# Mutations in a nanobody designed against FlbT

The target is the flagellar biosynthesis repressor FlbT from Hyphomicrobium.

Target sequence: MSVATRVTLRPGERVFINGAVLAWDGRGSFDILNDVPYLLEHEILHAQQTVTPLRQLYYILQTMVLEPDGMETTREIFTQTMDALSGAFSNAEILAGLAAIRWQVAEGAVFPALKMLRTLVPIEDQILGRNKHAELRIVEAG

Starting nanobody, numbered sequentially along the chain: QVQLVESGGGLVQAGGSLRLSCAASGSIADAFLVGWYRQAPGKQRELVAAIFISGLTLYADSVKGRFTLSRDNAKNTVYLQMNSLKPEDTAVYYCNVWDGRRYWGQGTQVTVSS

In silico complex, binder last:
Amino acid sequence: MSVATRVTLRPGERVFINGAVLAWDGRGSFDILNDVPYLLEHEILHAQQTVTPLRQLYYILQTMVLEPDGMETTREIFTQTMDALSGAFSNAEILAGLAAIRWQVAEGAVFPALKMLRTLVPIEDQILGRNKHAELRIVEAG
Amino acid sequence: QVQLVESGGGLVQAGGSLRLSCAASGSIADAFLVGWYRQAPGKQRELVAAIFISGLTLYADSVKGRFTLSRDNAKNTVYLQMNSLKPEDTAVYYCNVWDGRRYWGQGTQVTVSS
């Protein structure tokens, strides 16, 4: 028996489960009693937010979770994107994570792959200088 | 709903060129990905070329160096310039737009004679 997963929703938040979109008009929680992929609305990346390579990969993986009936055409984009990304990074942690993600997707474990990718995005942000807390403030004198 | 209309297909001799166009009924500027797939008789539909909203462009290995994908957001049009065509390029070519949902055109036939 799989361990139950407790999902706690923000007010008005939708849940995307296995192709279904659930809307709940209150506050609260519910348990998912089996292993299924899901995304909370706040975990959904929009196309305009795909401004870094790993965020592009995130969007591809989330589509595999949200729309599994398009999997074949999405998988082809995934494979070519992964090939491009593996050549673009030198950071060892990102490369190891990408290798794990490739293997997980090949085994059909897309939801674990998506969760792994979330841990890599902050590392990418540090490499690209996107850390909001460390961002230099430009002097505002005209 | 976005409607996609392909044009520019036809019969061409090996070594020749064609330019495919895909006119979209709505804006494609914010689409995550636009591109072209193709399907030959008895084969699976395969990616030919795609361009992400970021500007990253992907090409199938079989077409690299011969095909060029471009887009004109002001005209809501995607182009595929196909040079040095081979009989193996014979297929129905489909335009694809991915903006949270996938939209497909009806397809345009490309036939390359030997």
């Amino acid at each position: 028996m799989s361990v139950a997963t407790r999902v706690t929703l923000r007010p008005g938040e939708r849940v995307f489960i296995n192709g279904a979109v659930l809307a709940w008009d209150g506050r609260g929680s519910f348990d998912i009693l089996n292993d299924v992929p899901y995304l909370l609305e706040h975990e959904i990346l929009h196309a305009q937010q795909t401004v870094t390579p790993l965020r592009q990969l995130y969007y591809i993986l989330q589509t595999m979770v949200l729309e599994p009936d398009g999997m074949e055409t999405t998988r082809e984009i995934f494979t070519q994107t992964m090939d491009a990304l593996s050549g673009a990074f030198s950071n060892a942690e990102i490369l190891a994570g990408l290798a794990a993600i490739r293997w997980q997707v090949a085994e059909g474990a897309v939801f674990p792959a998506l969760k792994m990718l979330r841990t890599l995005v902050p590392i990418e942000d540090q490499i690209l200088g996107r850390n909001k807390h460390a961002e230099l403030r430009i002097v505002e004198a005209g | 709903q976005v409607q996609l209309v392909e044009s520019g297909g036809g019969l061409v001799q090996a070594g020749g060129s064609l330019r495919l166009s895909c006119a979209a009924s709505g804006s494609i500027a914010d689409a995550f990905l636009v591109g072209w797939y193709r399907q030959a008789p008895g084969k699976q539909r395969e990616l030919v070329a795609a361009i992400f909203i970021s500007g990253l462009t992907l090409y199938a290995d079989s077409v690299k160096g011969r095909f060029t994908l471009s887009r004109d957001n002001a005209k809501n049009t995607v182009y595929l310039q196909m040079n040095s065509l081979k009989p193996e390029d014979t297929a129905v070519y489909y335009c694809n737009v991915w903006d949270g949902r996938r939209y497909w055109g009806q397809g345009t036939q490309v036939t390359v004679s030997s």

All structures and binding changes described here are computed predictions, not measurements.

## Trial 1: Phe32Trp

Nanobody Phe32, in CDR1, packs against target Thr50, Gln56, Tyr59 and Ile60. Relative to the starting baseline, Phe32Trp is predicted to bind far worse. No reliable pose emerges, perhaps because the larger indole does not fit this site.

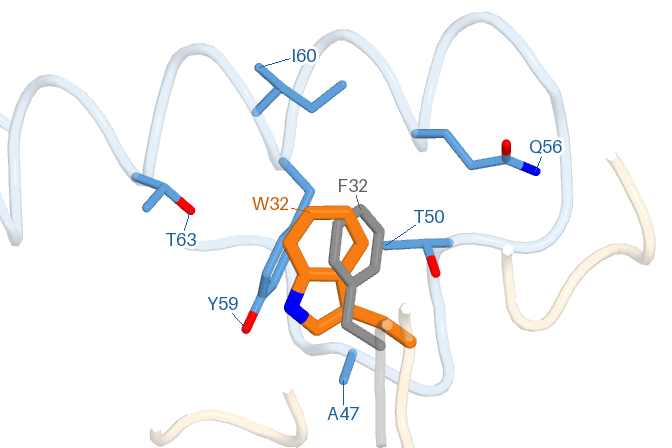
Phe32Trp near target Thr50, Gln56, Tyr59 and Ile60, with the old side chain gray, the new one orange and target residues blue. Throughout, dashed lines are the polar contacts of just the one model drawn; only those that persist from model to model count as bonds in the text.

## Trial 2: Asp30Ser and Trp98Leu

Asp30 in CDR1 packs against and hydrogen-bonds to target Gln48, while Trp98 in CDR3 lies on target Tyr59, Ile60 and Thr63. With both mutations, the predicted interaction is strongly favored, and this variant becomes the baseline. Ser30 only grazes target Ala47 and Gln48; Leu98 retains the Tyr59 and Thr63 contacts. Leucine may fit this helical surface more easily, but the trial cannot separate the two mutations.

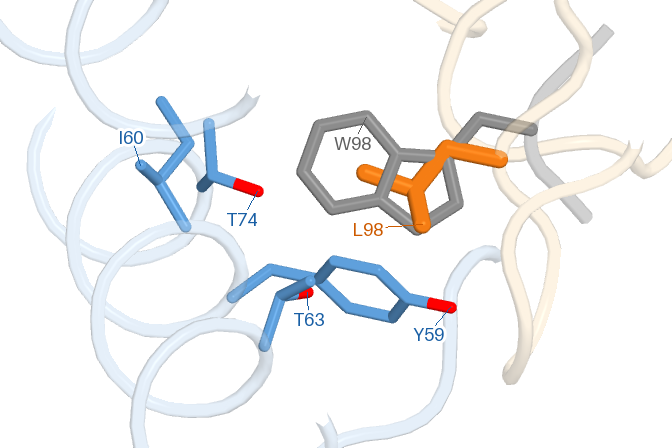
Trp98Leu near target Tyr59, Ile60, Thr63 and Thr74.

## Trial 3: Gly100Tyr

Gly100 in CDR3 makes a backbone hydrogen bond to target Tyr59. Given Gly100Tyr, the variant is expected to fall short of the baseline in binding. Tyr100 hardly reaches Tyr59, which now bonds to the backbone of nanobody Asp99 and loses its packing with Leu98. Nanobody Arg102 gains a salt bridge to target Glu67. Glycine may permit a loop shape that tyrosine disturbs.

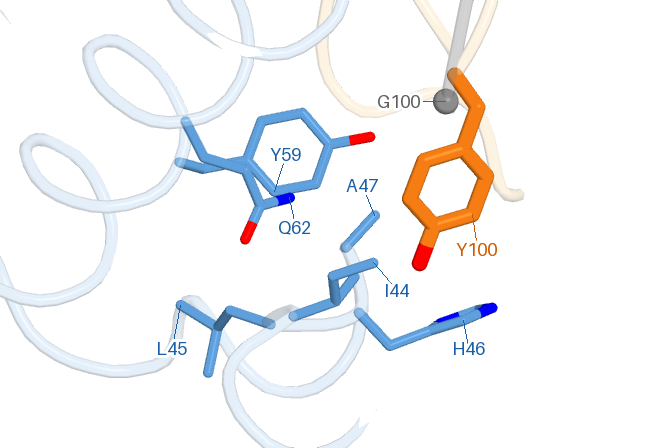
Gly100Tyr near target Ala47, Tyr59 and Gln62.

## Trial 4: Arg102Gln

Arg102 in CDR3 packs on target Thr73 and hydrogen-bonds to Thr74 and, through its backbone, to Glu67. According to the prediction, Arg102Gln binds better than the baseline, which it replaces. Gln102 keeps both bonds and adds others to target Thr73 and the Gly70 backbone. Nanobody Arg101 gains a salt bridge to Glu67, while framework Leu47 loses contact with target Ile77. A shorter amide that both donates and accepts hydrogen bonds plausibly suits these threonines.

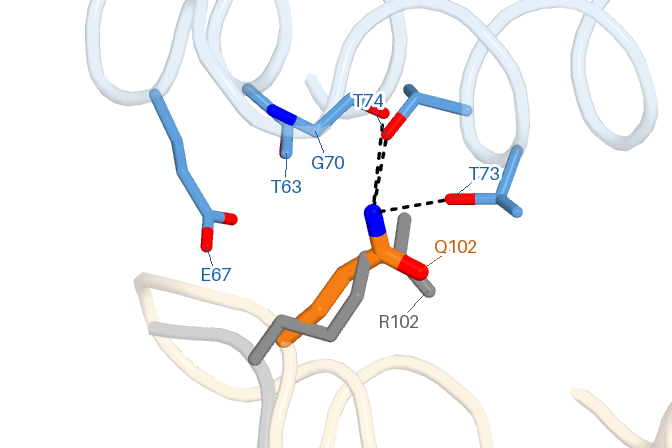
Arg102Gln near target Glu67, Gly70, Thr73 and Thr74.

## Trial 5: Thr57Ile

Thr57 in CDR2 has no persistent target contact. Thr57Ile is predicted to bind about as well as the baseline and is not retained. Ile57 also stays clear of the target, which probably explains the tolerance, although nanobody Leu47 trades its contact with target Gln80 for one with Ile77.

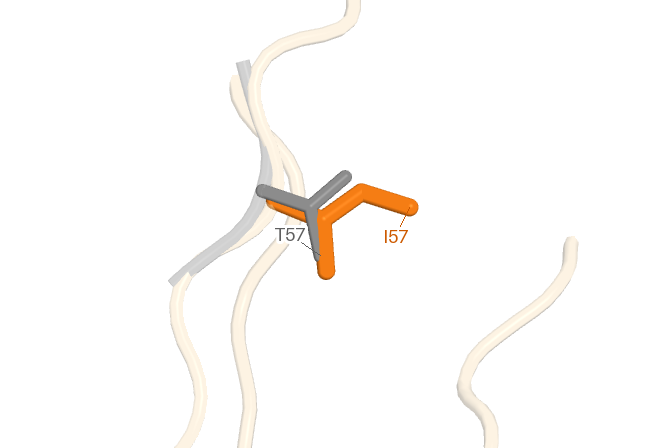
Thr57Ile, with no target residue close enough to draw.

## Trial 6: Ser54Leu and Arg101Asn

Ser54 in CDR2 hydrogen-bonds to target Gln56, and Arg101 in CDR3 pairs with target Glu67. Under these mutations, the modelled interaction is strongly disfavored, and the baseline stands. The variant has no dependable pose. Leucine lacks the hydroxyl and asparagine the length and charge of the original residues, so either change could be responsible.

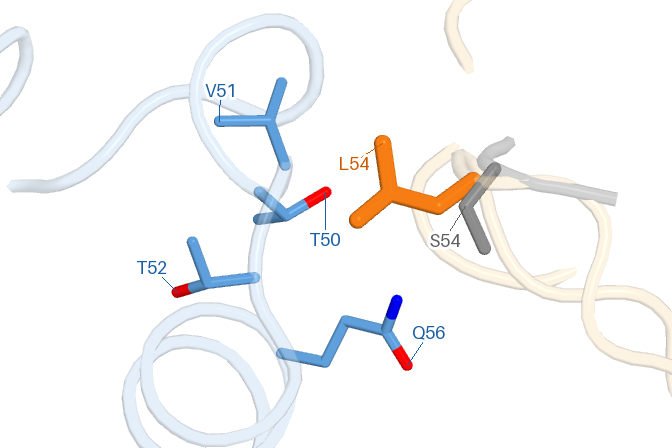
Ser54Leu, overlaid on the baseline pose, near target Thr50, Val51, Thr52 and Gln56.

## Trial 7: Phe32Trp

Phe32Trp returns on the current baseline, where Phe32 still contacts target Thr50, Gln56, Tyr59 and Ile60. The variant is expected to fall far short of the baseline in binding. Again the pose is unresolved, suggesting that the mutations adopted elsewhere have made no room for tryptophan.

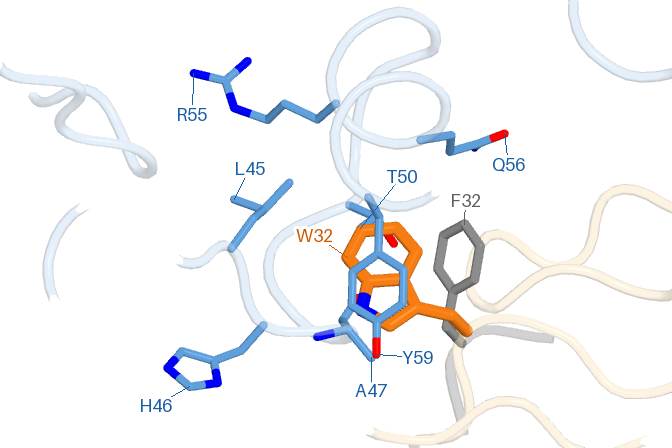
Phe32Trp, overlaid on the baseline pose, near target Ala47, Thr50, Gln56 and Tyr59.

## Trial 8: Phe32Ala and Leu58Ala

These mutations shorten Phe32, at the same site, and Leu58 in CDR2, which rests on target Gln80. The prediction has this variant binding far worse than the baseline. Ala58 still meets Gln80, but Ala32 packs only on target Ala47 and Tyr59. Nanobody Ile53 loses target Ala47 and Gln48, while Leu47 and Phe52 gain target Ile77 and Thr81, respectively. An underfilled site at position 32 is a plausible cause, though Leu58Ala may contribute.

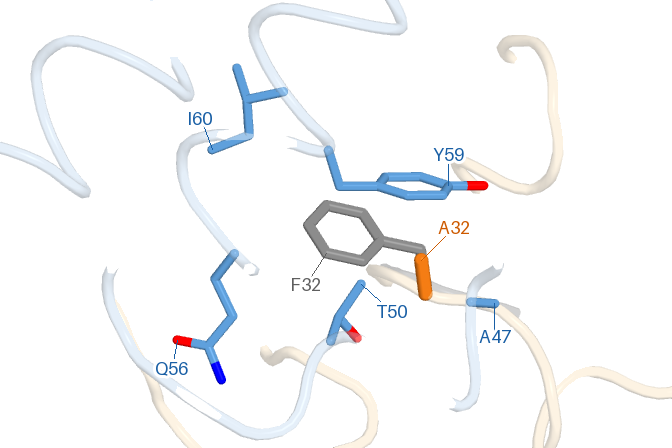
Phe32Ala near target Ala47, Thr50, Gln56, Tyr59 and Ile60.

## Trial 9: Phe52His and Leu56Thr

In CDR2, Phe52 packs against target Gln56 and Ile60, and Leu56 brushes Gln56. Relative to the baseline, the double mutant is predicted to bind far worse. It docks differently, with His52 on target Met116 and Thr119, and Thr56 on Met116. Making both side chains more polar may undermine the original pose; their individual effects are unknown.

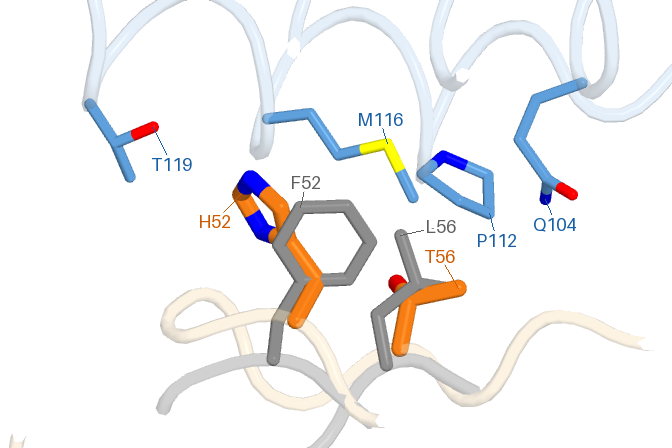
Phe52His and Leu56Thr, with the baseline nanobody overlaid on the variant's pose, near target Gln104, Pro112, Met116 and Thr119.

## Trial 10: Thr57Leu

Thr57 in CDR2 still lacks a lasting target contact. With Thr57Leu, the predicted interaction is essentially unaffected, and threonine stays. Like isoleucine, leucine makes no stable contact, so added hydrophobicity here seems to offer nothing.

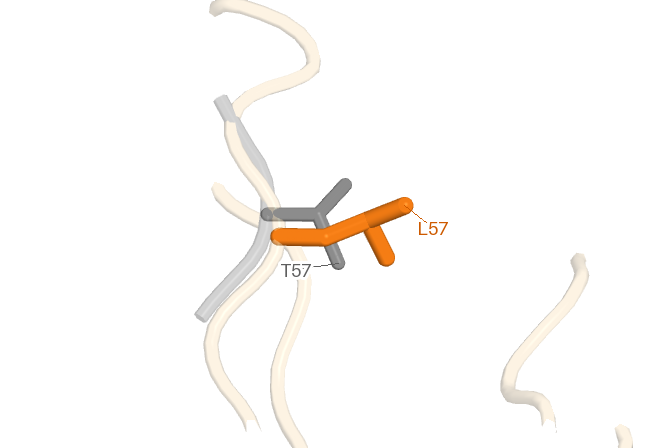
Thr57Leu, with no target residue within drawing range.

## Trial 11: Phe32Leu

Phe32Leu places an aliphatic side chain where the ring meets target Thr50, Gln56, Tyr59 and Ile60. The variant is expected to fall well below the baseline in binding. It yields no trustworthy pose. Together with the tryptophan results, this suggests that the site needs phenylalanine's size and flat shape as well as its hydrophobicity.

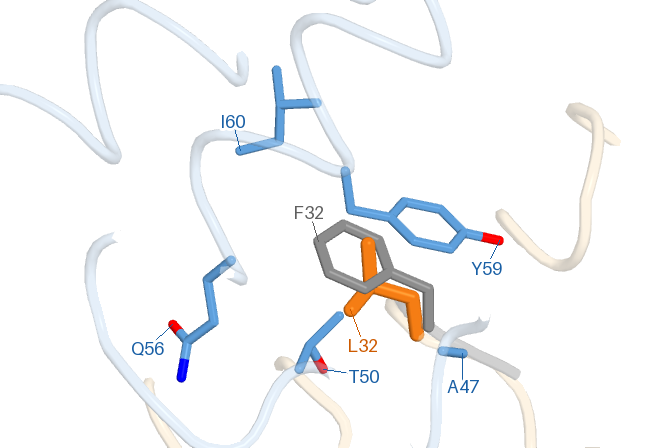
Phe32Leu near target Ala47, Thr50, Gln56, Tyr59 and Ile60.

## Trial 12: Leu98Trp

Leu98 in CDR3 packs against target Tyr59 and Thr63, and this mutation restores the starting residue. According to the prediction, Leu98Trp binds far worse than the baseline. Trp98 additionally reaches target Ile60, Thr74 and Ile77, while nanobody Gln102 loses its bond to target Gly70. The extra contacts may reflect crowding. This isolated reversal supports a role for Trp98Leu in trial 2.

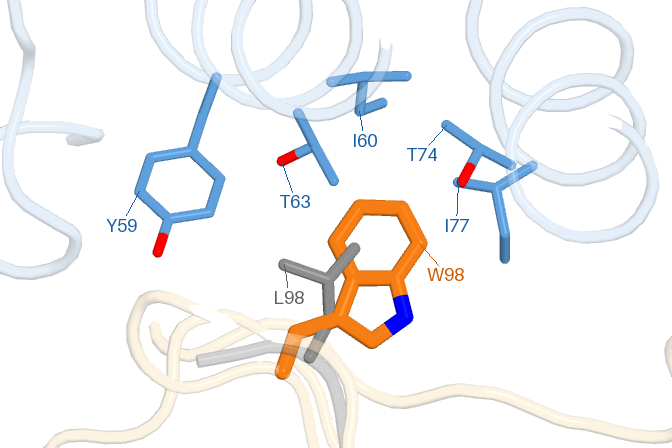
Leu98Trp near target Tyr59, Ile60, Thr63, Thr74 and Ile77.

## Trial 13: Asp99Gly

Asp99 in CDR3 only skims target Tyr59. Relative to the baseline, Asp99Gly is predicted to bind far worse. Gly99 touches Tyr59 just as lightly, and nanobody Gln102 loses its bond to target Gly70. These contacts hardly explain so large a drop; a second consecutive glycine may make the loop too flexible.

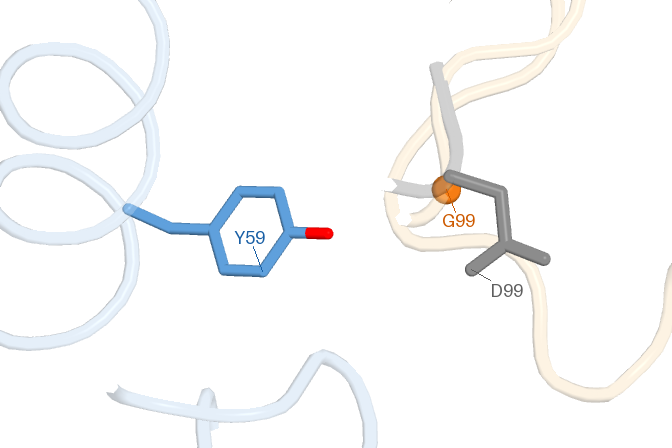
Asp99Gly near target Tyr59.

## Trial 14: Arg101Lys

Arg101 in CDR3 forms a salt bridge with Glu67 in a target loop. Under Arg101Lys, the modelled interaction is about unchanged, and arginine is kept. Lys101 makes only slight contact with Glu67, so the salt bridge itself appears dispensable when a long, positive side chain remains.

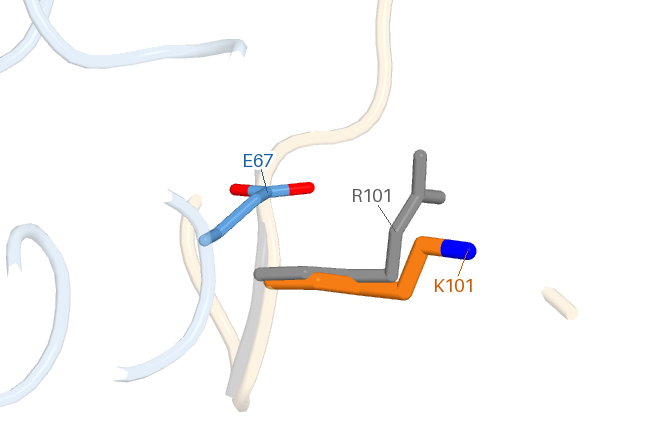
Arg101Lys near target Glu67.

## Trial 15: Phe52Leu

Phe52 in CDR2 lies against target Gln56 and Ile60. Given Phe52Leu, the variant is expected to surpass the baseline in binding, and it is carried forward. Leu52 keeps only the Gln56 contact, and nanobody Leu56 now packs on target Leu85. A smaller residue that remains nonpolar may let CDR2 settle better. Nanobody Gln102 loses its bond to target Gly70 here too, so that bond is unlikely to be essential.

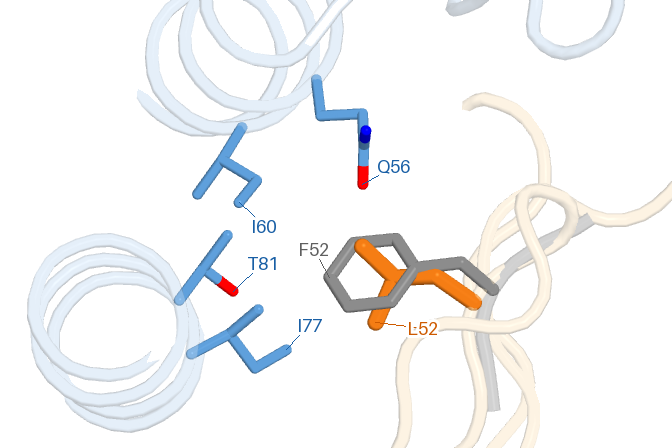
Phe52Leu near target Gln56, Ile60, Ile77 and Thr81.

## Trial 16: Arg101Gly

Arg101Gly removes the CDR3 side chain paired with target Glu67. The prediction has it binding far worse than the baseline. Gly101 scarcely touches Glu67, and nanobody Leu98 loses its packing on target Tyr59. Since lysine is tolerated without the salt bridge, lost positive charge or a looser loop is the likelier cause.

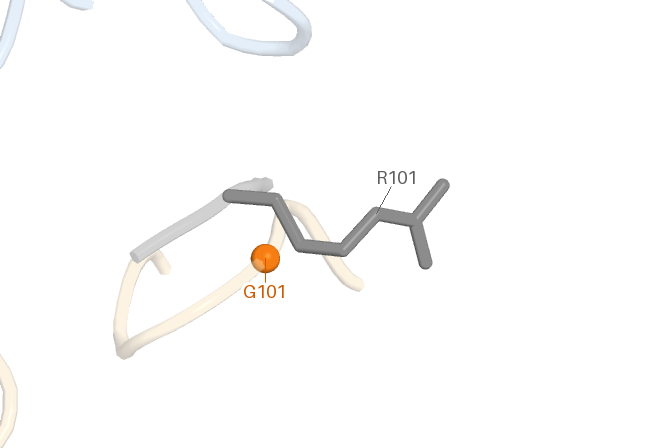
Arg101Gly, with the baseline nanobody overlaid on the variant's pose and no target residue close enough to draw.

## Asp30Ser, Phe52Leu, Trp98Leu and Arg102Gln combined

The best design overall comes from trial 15 and carries these four mutations. It is predicted to bind far better than the starting nanobody, with a confidently modelled interface.

Final sequence: QVQLVESGGGLVQAGGSLRLSCAASGSIASAFLVGWYRQAPGKQRELVAAILISGLTLYADSVKGRFTLSRDNAKNTVYLQMNSLKPEDTAVYYCNVLDGRQYWGQGTQVTVSS

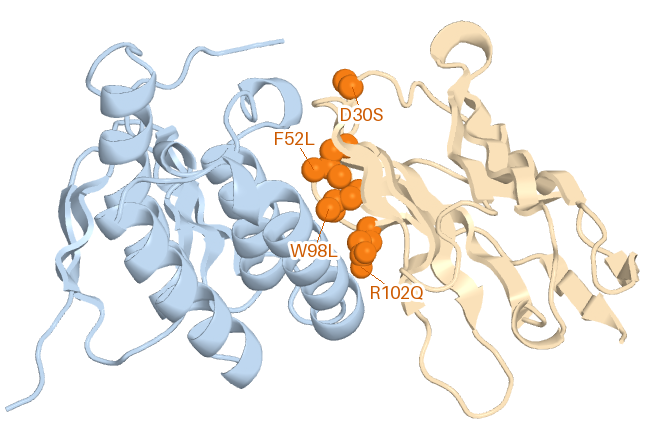
The final complex, with the target pale blue, the nanobody pale orange and side chains that differ from the start as orange spheres.

## What the predictions favor

On this mostly helical surface, the predictions favor closely fitting nonpolar side chains. They prefer phenylalanine at nanobody position 32, against target Thr50, Gln56, Tyr59 and Ile60, but leucine at 52, against Gln56, and at 98, against Tyr59 and Thr63. In CDR3 they also favor Asp99, Gly100 with its backbone bond to target Tyr59, arginine or lysine at 101 near target Glu67, and glutamine at 102 to bond with target Thr73 and Thr74.

Other nanobody contacts persist but are not tested singly: Ser54 bonds to target Gln56, Leu33, Ile53, Leu56 and Leu58 supply packing, and framework Tyr37, Leu47 and Trp104 cover the target helix from Thr73 to Gln80. Position 57 tolerates isoleucine or leucine without benefit.

The predictions argue against replacing Phe32, placing bulky aromatics at 98 or 100, introducing glycine at 99 or 101, and making 52 and 56 polar together.